Side-chain changes in a minibinder modelled against thymidine kinase

The starting design was a 73-residue minibinder that lay against thymidine kinase from Actinomycetota, using one strand and two helices. All structures and outcomes described here were computed, and none was tested experimentally.

Target sequence: MAELKYFTGSMNSGKSTMALQEHHSRGGEGVLYTKQDRAGSGVISSRLGLKATAEEIGDLLDLYDDIAERGVPYVIVDEAQFLSYKQVGQLAGVVDGIKIDVYCYGILTDFQGQLFPGSKRLVELADKIEVLPVYARCWCGNRATHNARVVDGVMVYKGEQVHIGGNESYTTLCRHHFMAGVA

Starting binder sequence: MRLSIERLGDGEYELTVYTNDGKVYEVRVDLDDLIKILILAEFTDSDEFEEILIALLQANRFARSYKSSDDDN

Backbone model:
């Protein structure tokens, strides 16, 4: 049975990587869309080096009609938070009327913690929602397990006393870099 | 942890929580509570979020099942 599926998580949760992996695992015969809050480049890429050409969604594009004309076996939408309320409804119509899977990837809230209208509509209409885990990250990209205090580029372990005449900051590190003292 | 949601209809959703130690919890919520939970999940480290959800389940706020049980009715 065809489903509207919404994958959400923070910006650093690997959503675009998952969208690209799903597209490739299905053989690449579907359509991959993206939407920008303004005109974008039409390319989705990941830090793993995966890339695919994506169709840009303009504000006036009718997704039902566009997808129906293409005749594809599935639809993937990245940056789905930027979809209009109406466009999310059109995607639900694709699932119900055309009977193909539609997978949407996006963040839930803006920088002020307010729901994007597209994200709210996806929560309302999606048949299934998957929440991607949010983990603190080390600068190396691995999961951070430690908080490190850094003064003038030098990491300070708890309980150490260092001259505090310099710039102080805090960062998250994986165990490897925390133990190595490399912030 | 992993959090999956299935829409049940009539404004209800089933949340399935897969904990790091391999336990599975199921909770039914309405849309308003779902939105609050999703926002919390977005702003909370996944391991900390799991701890919050488990604590609430143990206090029975999320432990209720909407199966044929009479304890909610």
């Amino acid at each position: 049975m065809a489903e509207l599926k919404y994958f959400t998580g923070s910006m650093n949760s690997g959503k675009s990587t998952m969208a690209l992996q799903e597209h490739h695992s299905r053989g690449g015969e579907g359509v991959l869309y993206t939407k920008q809050d303004r005109a974008g480049s039409g390319v989705i890429s990941s830090r793993l080096g995966l890339k695919a050409t994506a169709e840009e969604i303009g504000d006036l594009l009718d997704l039902y009609d566009d997808i129906a004309e293409r005749g594809v076996p599935y639809v993937i939408v990245d940056e789905a938070q930027f979809l209009s309320y109406k466009q999310v409804g059109q995607l639900a119509g694709v699932v119900d009327g055309i009977k193909i899977d539609v997978y949407c990837y996006g963040i839930l809230t803006d920088f002020q913690g307010q729901l994007f209208p597209g994200s709210k509509r996806l929560v309302e209409l999606a048949d299934k929602i998957e929440v991607l885990p949010v983990y603190a990250r080390c600068w190396c990209g691995n999961r951070a397990t430690h908080n490190a205090r850094v003064v003038d580029g030098v990491m300070v372990y708890k309980g150490e006393q260092v001259h505090i005449g310099g710039n102080e900051s805090y960062t998250t590190l994986c165990r490897h870099h925390f133990m190595a003292g490399v912030a | 942890m992993r959090l999956s949601i299935e829409r049940l209809g009539d404004g209800e959703y089933e949340l399935t929580v897969y904990t790091n130690d391999g336990k599975v919890y199921e909770v039914r919520v309405d849309l308003d509570d779902l939105i609050k939970i999703l926002i919390l999940a977005e702003f909370t480290d996944s391991d900390e979020f799991e701890e919050i959800l488990i604590a609430l389940l143990q206090a029975n706020r999320f432990a209720r099942s909407y199966k044929s049980s009479d304890d909610d009715n």

The binder's first strand paired with a target strand, with Leu3, Ile5 and Arg7 making backbone hydrogen bonds to target Val131, Ile129 and Asp127. Binder Arg2 and Arg7 formed salt bridges with target Glu130 and Asp127. The binder's first helix laid Leu31, Leu34, Ile35, Leu38 and Ile39 against target Glu124, Val123, Leu115 and Leu108, while its Glu42 hydrogen-bonded to Leu108 and Thr109. Binder residues 45 to 47 met the target's 133–136 loop and Arg143. At each step, a script made changes to the best binder so far, the incumbent.

After Leu38Phe/Ile39Trp/Ser46Asn, predicted affinity was far lower than that of the starting design. The two helix residues had rested on target Val123 and Leu108, and Ser46 on the Pro133–Tyr135 loop. The variant could not be placed reliably. Two larger aromatic groups may have crowded the helix face, although the loop contact was altered too.

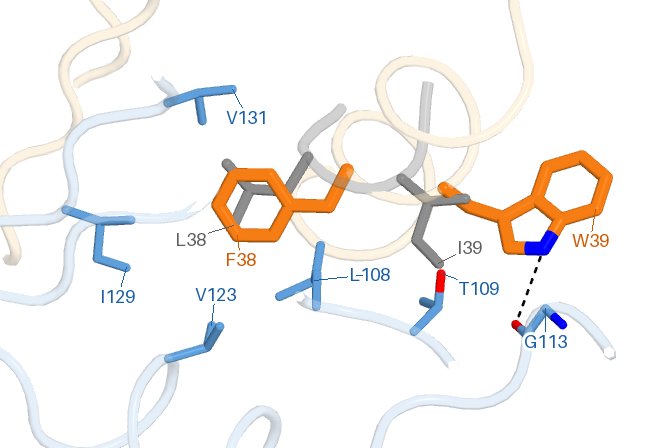
Leu38Phe and Ile39Trp near target Leu108 and Val123, with old side chains gray, new ones orange and target residues blue. The close-ups each come from a single predicted structure, whose polar contacts are dashed; only those that persist from model to model count as bonds in the text.

The prediction for Ser4Thr/Glu42Phe/Asp45Glu placed it far below the incumbent. Phe42 lay against target Gly9 and Leu108, but its ring could not replace the glutamate's hydrogen bonds to Leu108 and Thr109. Thr4 touched target Glu130 without the serine's hydrogen bond, Glu45 lost the bond to the Ala136 backbone, and binder Ser46 left its loop. Losing so many polar anchors probably outweighed a new contact between binder Glu6 and target Lys128.

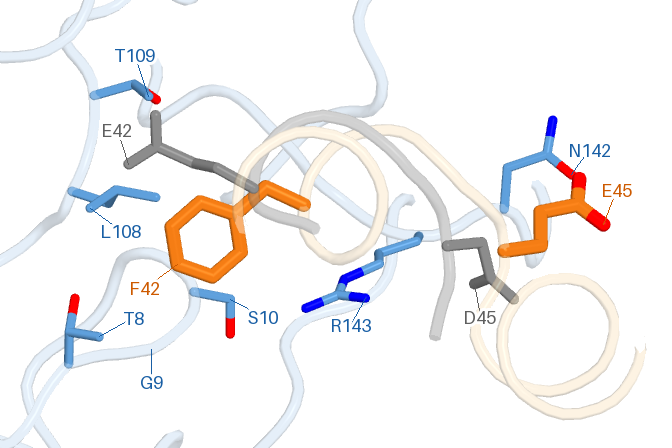
Glu42Phe and Asp45Glu near target Gly9, Leu108 and Thr109.

With Tyr13Trp/Val17Ile/Ile35Leu, predicted binding rose, and this variant became the incumbent. Leu35 kept the contact with target Leu115 and also reached Val123. Trp13 lay against target Glu124, where the tyrosine had hydrogen-bonded to the backbone, while position 17 made no lasting contact. Binder Leu38 also gained target Ile129, and Asp47 gained Tyr135. Fuller nonpolar packing was a plausible explanation, but no single change could be credited.

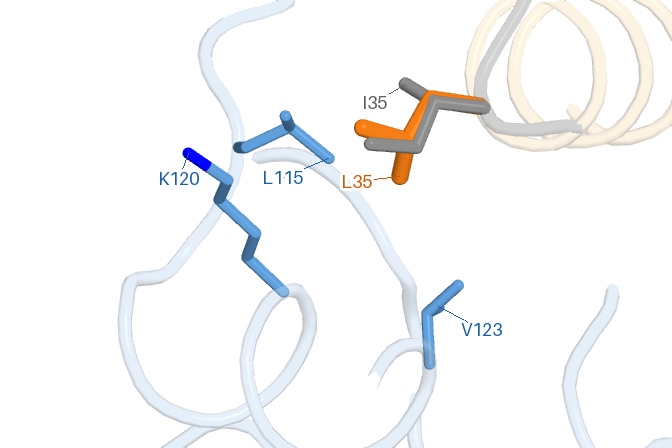
Ile35Leu beside target Leu115, Lys120 and Val123.

On acquiring Trp13Tyr/Val24Ile/Thr44Leu, the binder was expected to form a less stable complex. Tyr13 exchanged the tryptophan's packing on target Glu124 for a hydrogen bond to the Val123 backbone. Positions 24 and 44 had no persistent target contact before or after. The result suggested that the broader ring served better at 13, though the other changes could have acted through the binder's fold.

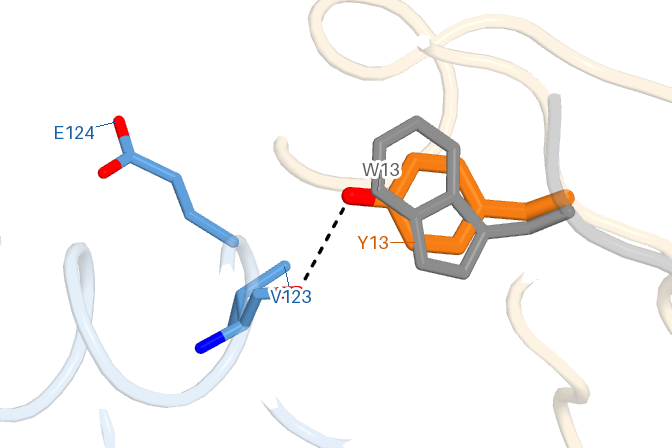
Trp13Tyr beside target Val123 and Glu124.

After Ile5Arg/Glu6Tyr/Leu38Phe, predicted affinity fell steeply, and no dependable binding arrangement emerged. Ile5 and Leu38 had both contacted target Ile129, whereas Glu6 had only grazed Asp127. Bringing a charge and a bulky ring into this nonpolar cluster probably disrupted it.

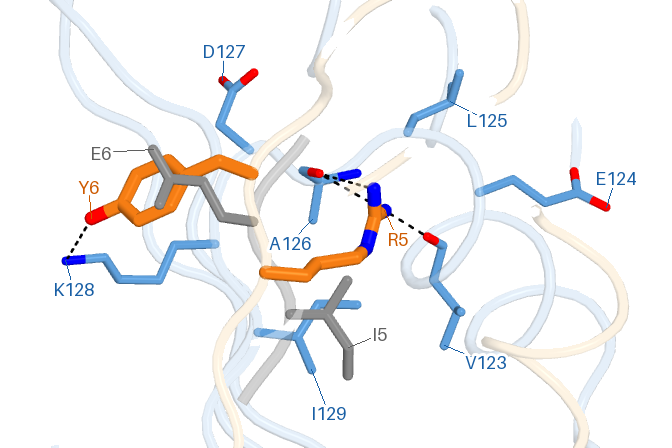
Ile5Arg and Glu6Tyr near target Asp127, Lys128 and Ile129.

The computed ranking put Arg2Gln/Ile5Glu/Ala41Gln far below the incumbent, with its position on the target unresolved. Glutamine lacked the charge for Arg2's salt bridge to target Glu130, and Ala41 had only brushed Val131. Glu5 replaced the hydrophobic partner of target Ile129 with a carboxylate, which is costly to bury. Both charges tried at position 5 had thus accompanied large losses.

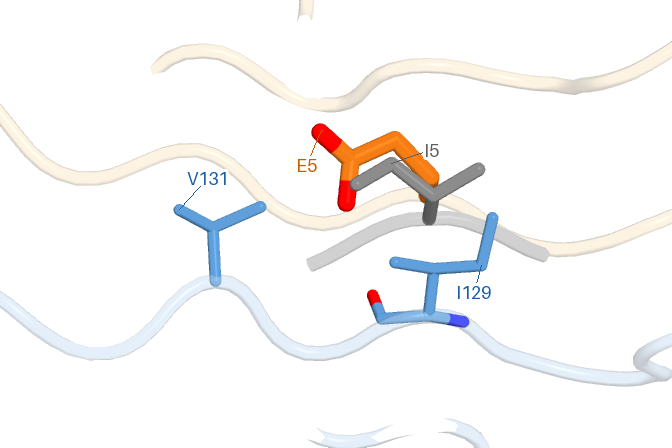
Ile5Glu beside target Ile129 and Val131.

With Arg2Lys/Glu6Arg/Ile39Tyr, predicted binding declined. Lys2 kept the positive charge but scarcely reached target Glu130, and Arg6 was as marginal against Asp127 as the glutamate had been. Tyr39 retained target Leu108 and added Thr109, while binder Asp47 lost Tyr135. The missing salt bridge was one likely cost, suggesting that arginine's reach and geometry mattered alongside its charge.

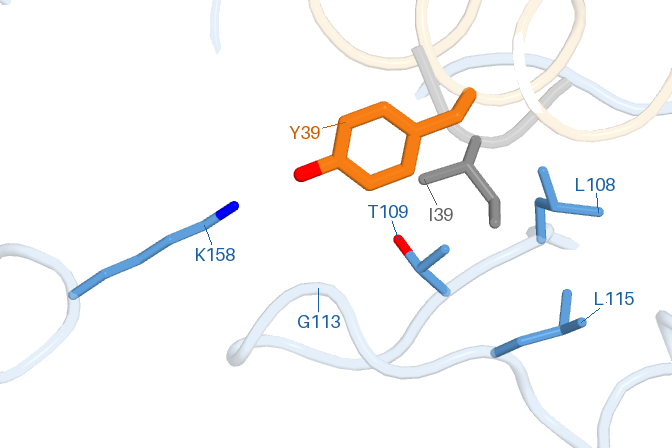
Ile39Tyr near target Leu108, Thr109 and Leu115.

Given Met1Gln/Leu3Ala/Leu35Ala, the complex was predicted to be much less stable, and its geometry was uncertain. Met1 had made only glancing contact with target Pro133 and Tyr135, but Leu3 had covered Val131 and Leu35 had spanned Leu115 and Val123. Trimming both leucines to methyl groups presumably removed packing from strand and helix at once.

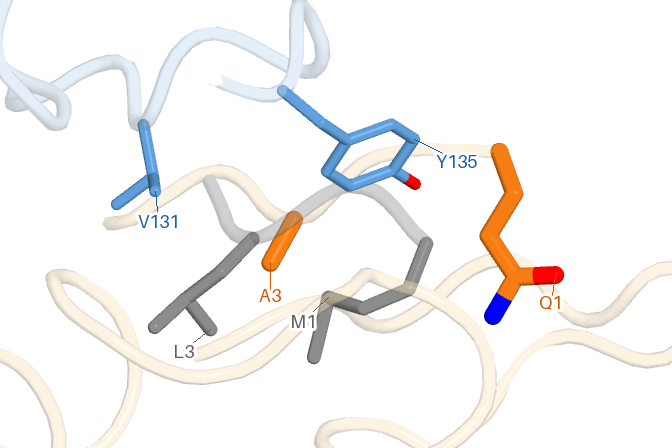
Leu3Ala and Met1Gln near target Val131 and Tyr135.

After Ile5Val/Lys36Asp/Leu38Ala, predicted affinity was far lower, and the binder found no convincing placement. Lys36 had made no stable target contact. Valine shortened the side chain against target Ile129 by one carbon, while alanine removed most of the one touching Val123 and Ile129. The larger truncation seemed the likelier cause, although it was not tested alone.

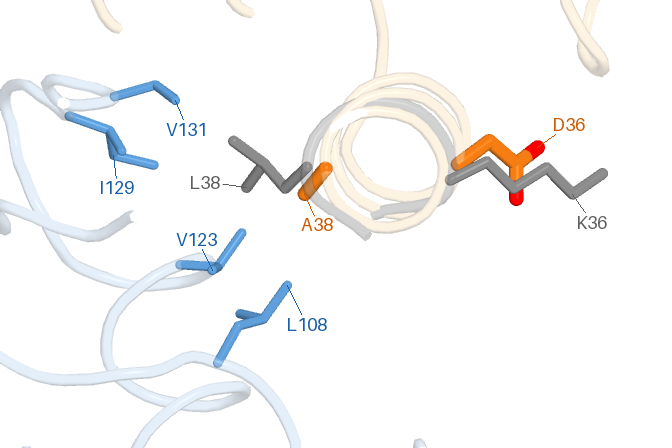
Leu38Ala and Lys36Asp near target Leu108, Val123 and Ile129, with the variant laid onto the earlier design's pose.

The prediction for Ile5Leu/Arg7Asn/Trp13Tyr ranked it far beneath the incumbent. Leu5 preserved both backbone pairing and side-chain contact with target Ile129. Asn7 added hydrogen bonds to the backbones of target Glu124 and Ala126 but gave up the Asp127 salt bridge. Tyr13 again traded packing for hydrogen bonds, and binder Leu38 lost Ile129. The added neutral bonds apparently did not make up for the lost charge pair and packing.

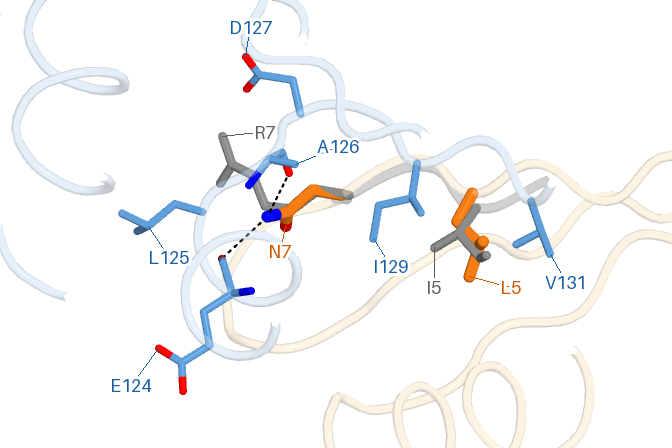
Arg7Asn and Ile5Leu near target Glu124, Ala126, Asp127 and Ile129.

With Ile5Val/Glu6Ala/Phe43Val, predicted binding improved, and all three changes passed into the new incumbent. Val5 kept both interactions with target Ile129, so valine was compatible here with Leu38 present. Ala6 contacted target Lys128, and removing the glutamate may have eased repulsion near Asp127. Val43 gave up only faint contacts with target Thr109 and Gly113. Binder Ile39 gained Leu115, but Leu38 lost Ile129 and residues 46 and 47 each lost a loop interaction, so the contacts did not fully explain the gain.

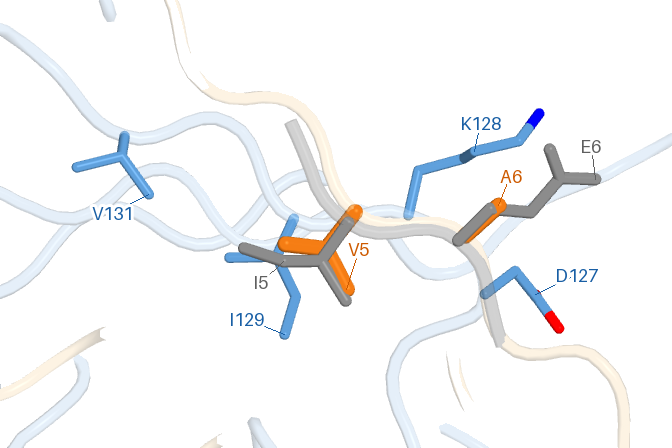
Ile5Val and Glu6Ala beside target Asp127, Lys128 and Ile129.

On acquiring Leu3Pro/Ala6Glu/Val43Arg, the binder was expected to form a far less stable complex. Pro3 still touched target Val131 but lost the backbone hydrogen bond, consistent with proline having no amide hydrogen. Glu6 lost the Lys128 contact, and binder Ser4 and Asp45 lost their bonds to target Glu130 and Ala136. A new hydrogen bond from Arg43 to target Thr109 evidently did not compensate.

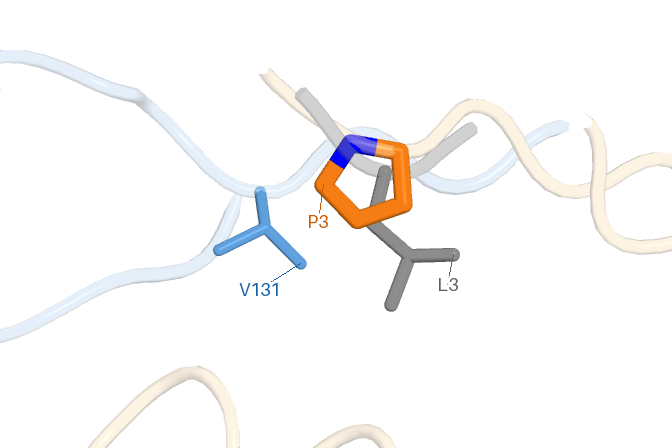
Leu3Pro beside target Val131.

After Leu3Pro/Glu26Arg/Val43Arg, predicted affinity was again far lower. Position 26 had no regular target contact, and Arg43 once more bonded to target Thr109. This time Pro3 kept a backbone hydrogen bond with Val131, so losing that bond could not account for both results. Binder Ser4 lost target Glu130 in both, which suggested a distorted strand, but the proline's effect could not be separated from that of Arg43.

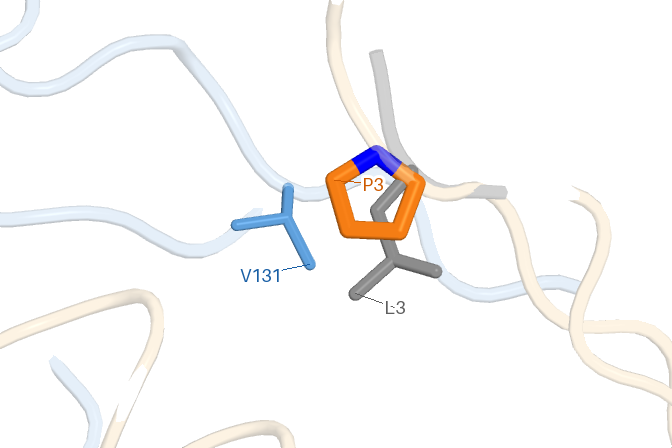
Leu3Pro next to target Val131.

The computed ranking left Leu3Trp/Val5Leu/Leu38Ala far below the incumbent, without a trustworthy model of the complex. The original residues had contacted target Val131, Ile129 and Val123, respectively. Extra bulk on the strand did not rescue the shortened helix residue, suggesting that where the nonpolar volume sat mattered more than its total.

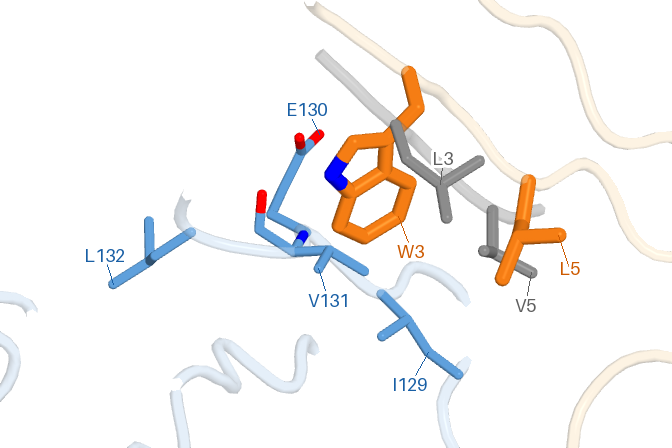
Leu3Trp and Val5Leu near target Ile129 and Val131, with the variant overlaid on the earlier design's pose.

With Leu38Ser/Asp45Trp/Ser46Phe, predicted binding dropped sharply, and the binder's location was left in doubt. Serine offered target Val123 a small polar group in place of leucine. Two large rings replaced the compact residues that had hydrogen-bonded to the backbones of target Ala136 and Val134. Both the helix packing and the loop fit may have suffered.

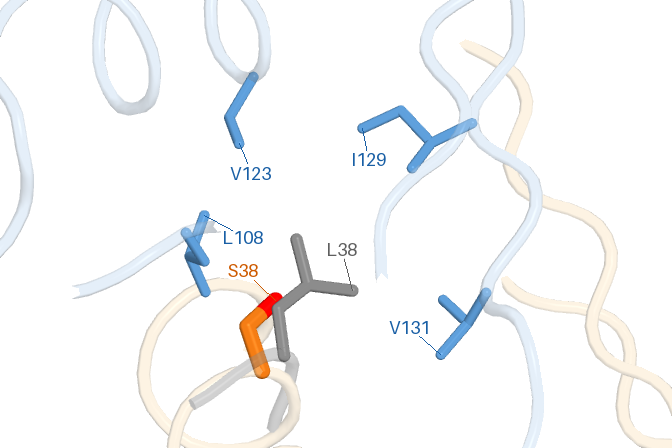
Leu38Ser near target Val123 and Ile129, with the variant superimposed on the earlier design's pose.

Given Leu3Thr/Val5Gly/Ala6Met, the complex was predicted to be much less stable, and no clear arrangement was obtained. Threonine offered less nonpolar surface to target Val131, and methionine added bulk where Ala6 had met Lys128. Glycine left no side chain for target Ile129, and its flexibility probably loosened the pairing strand.

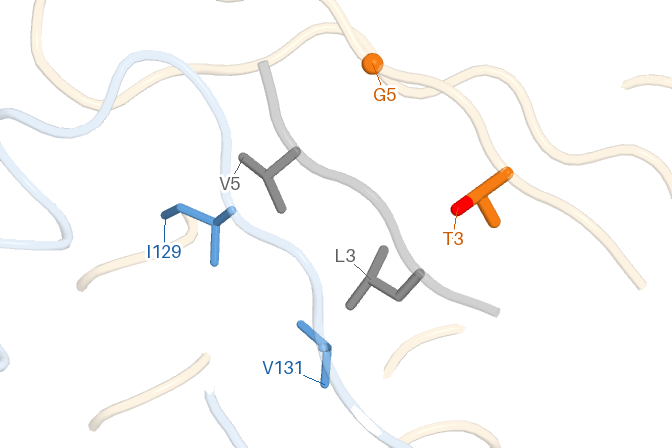
Leu3Thr and Val5Gly near target Ile129 and Val131, with the variant placed on the earlier design's pose.

After Leu3Ile/Leu31Thr/Asp45Ser, predicted affinity was far lower, again without a reliable placement. Isoleucine altered the branching of the side chain facing target Val131, threonine shortened the one against Glu124, and serine replaced the aspartate bonded to Ala136. Modest disturbances at three separate sites may have added up, but the earlier contacts did not single out a cause.

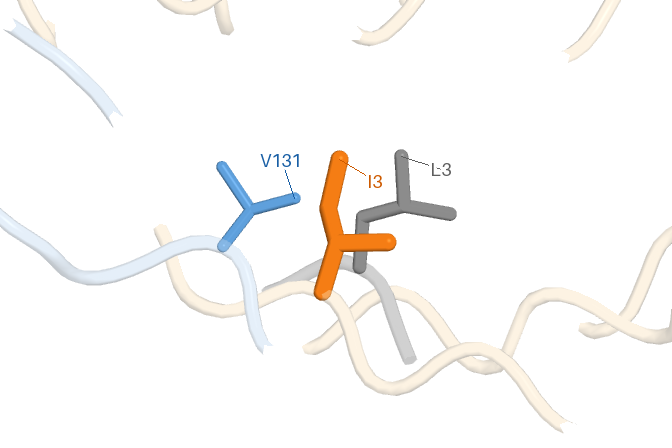
Leu3Ile beside target Val131.

The best design overall was the one formed by adding Ile5Val/Glu6Ala/Phe43Val to Tyr13Trp/Val17Ile/Ile35Leu. Its predicted binding was far better than that of the starting design, and its interface was modelled with confidence.

Final binder sequence: MRLSVARLGDGEWELTIYTNDGKVYEVRVDLDDLLKILILAEVTDSDEFEEILIALLQANRFARSYKSSDDDN

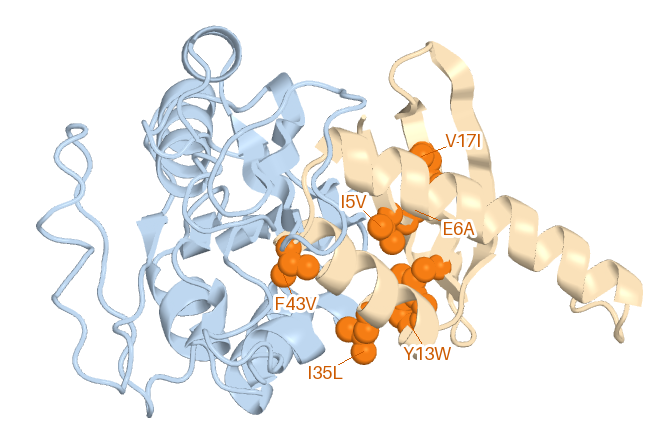
The final complex, with the target pale blue, the binder pale orange and side chains that differ from the start as orange spheres.

Because changes were always made in groups, the preferences at single positions remained inferences. The predictions favored a binder strand paired with target residues 127 to 131, carrying leucine at 3 against Val131 and a branched aliphatic residue, valine or isoleucine, at 5 against Ile129. They favored arginines at 2 and 7 for target Glu130 and Asp127, with serine at 4 and alanine at 6. They also favored tryptophan at 13 against Glu124 and an aliphatic helix face of Leu31, Leu34, Leu35, Leu38 and Ile39 over the target surface around Val123, Leu115 and Leu108. Binder Glu42, Asp45, Ser46 and Asp47 supplied the polar anchors to the target's loops.

Every variant that replaced Leu3 or Leu38 was predicted to bind far more weakly, whether the new residue was larger or smaller. The predictions also weighed against a charge or glycine at 5, loss of either arginine salt bridge, and large rings in place of the polar residues at 42, 45 and 46.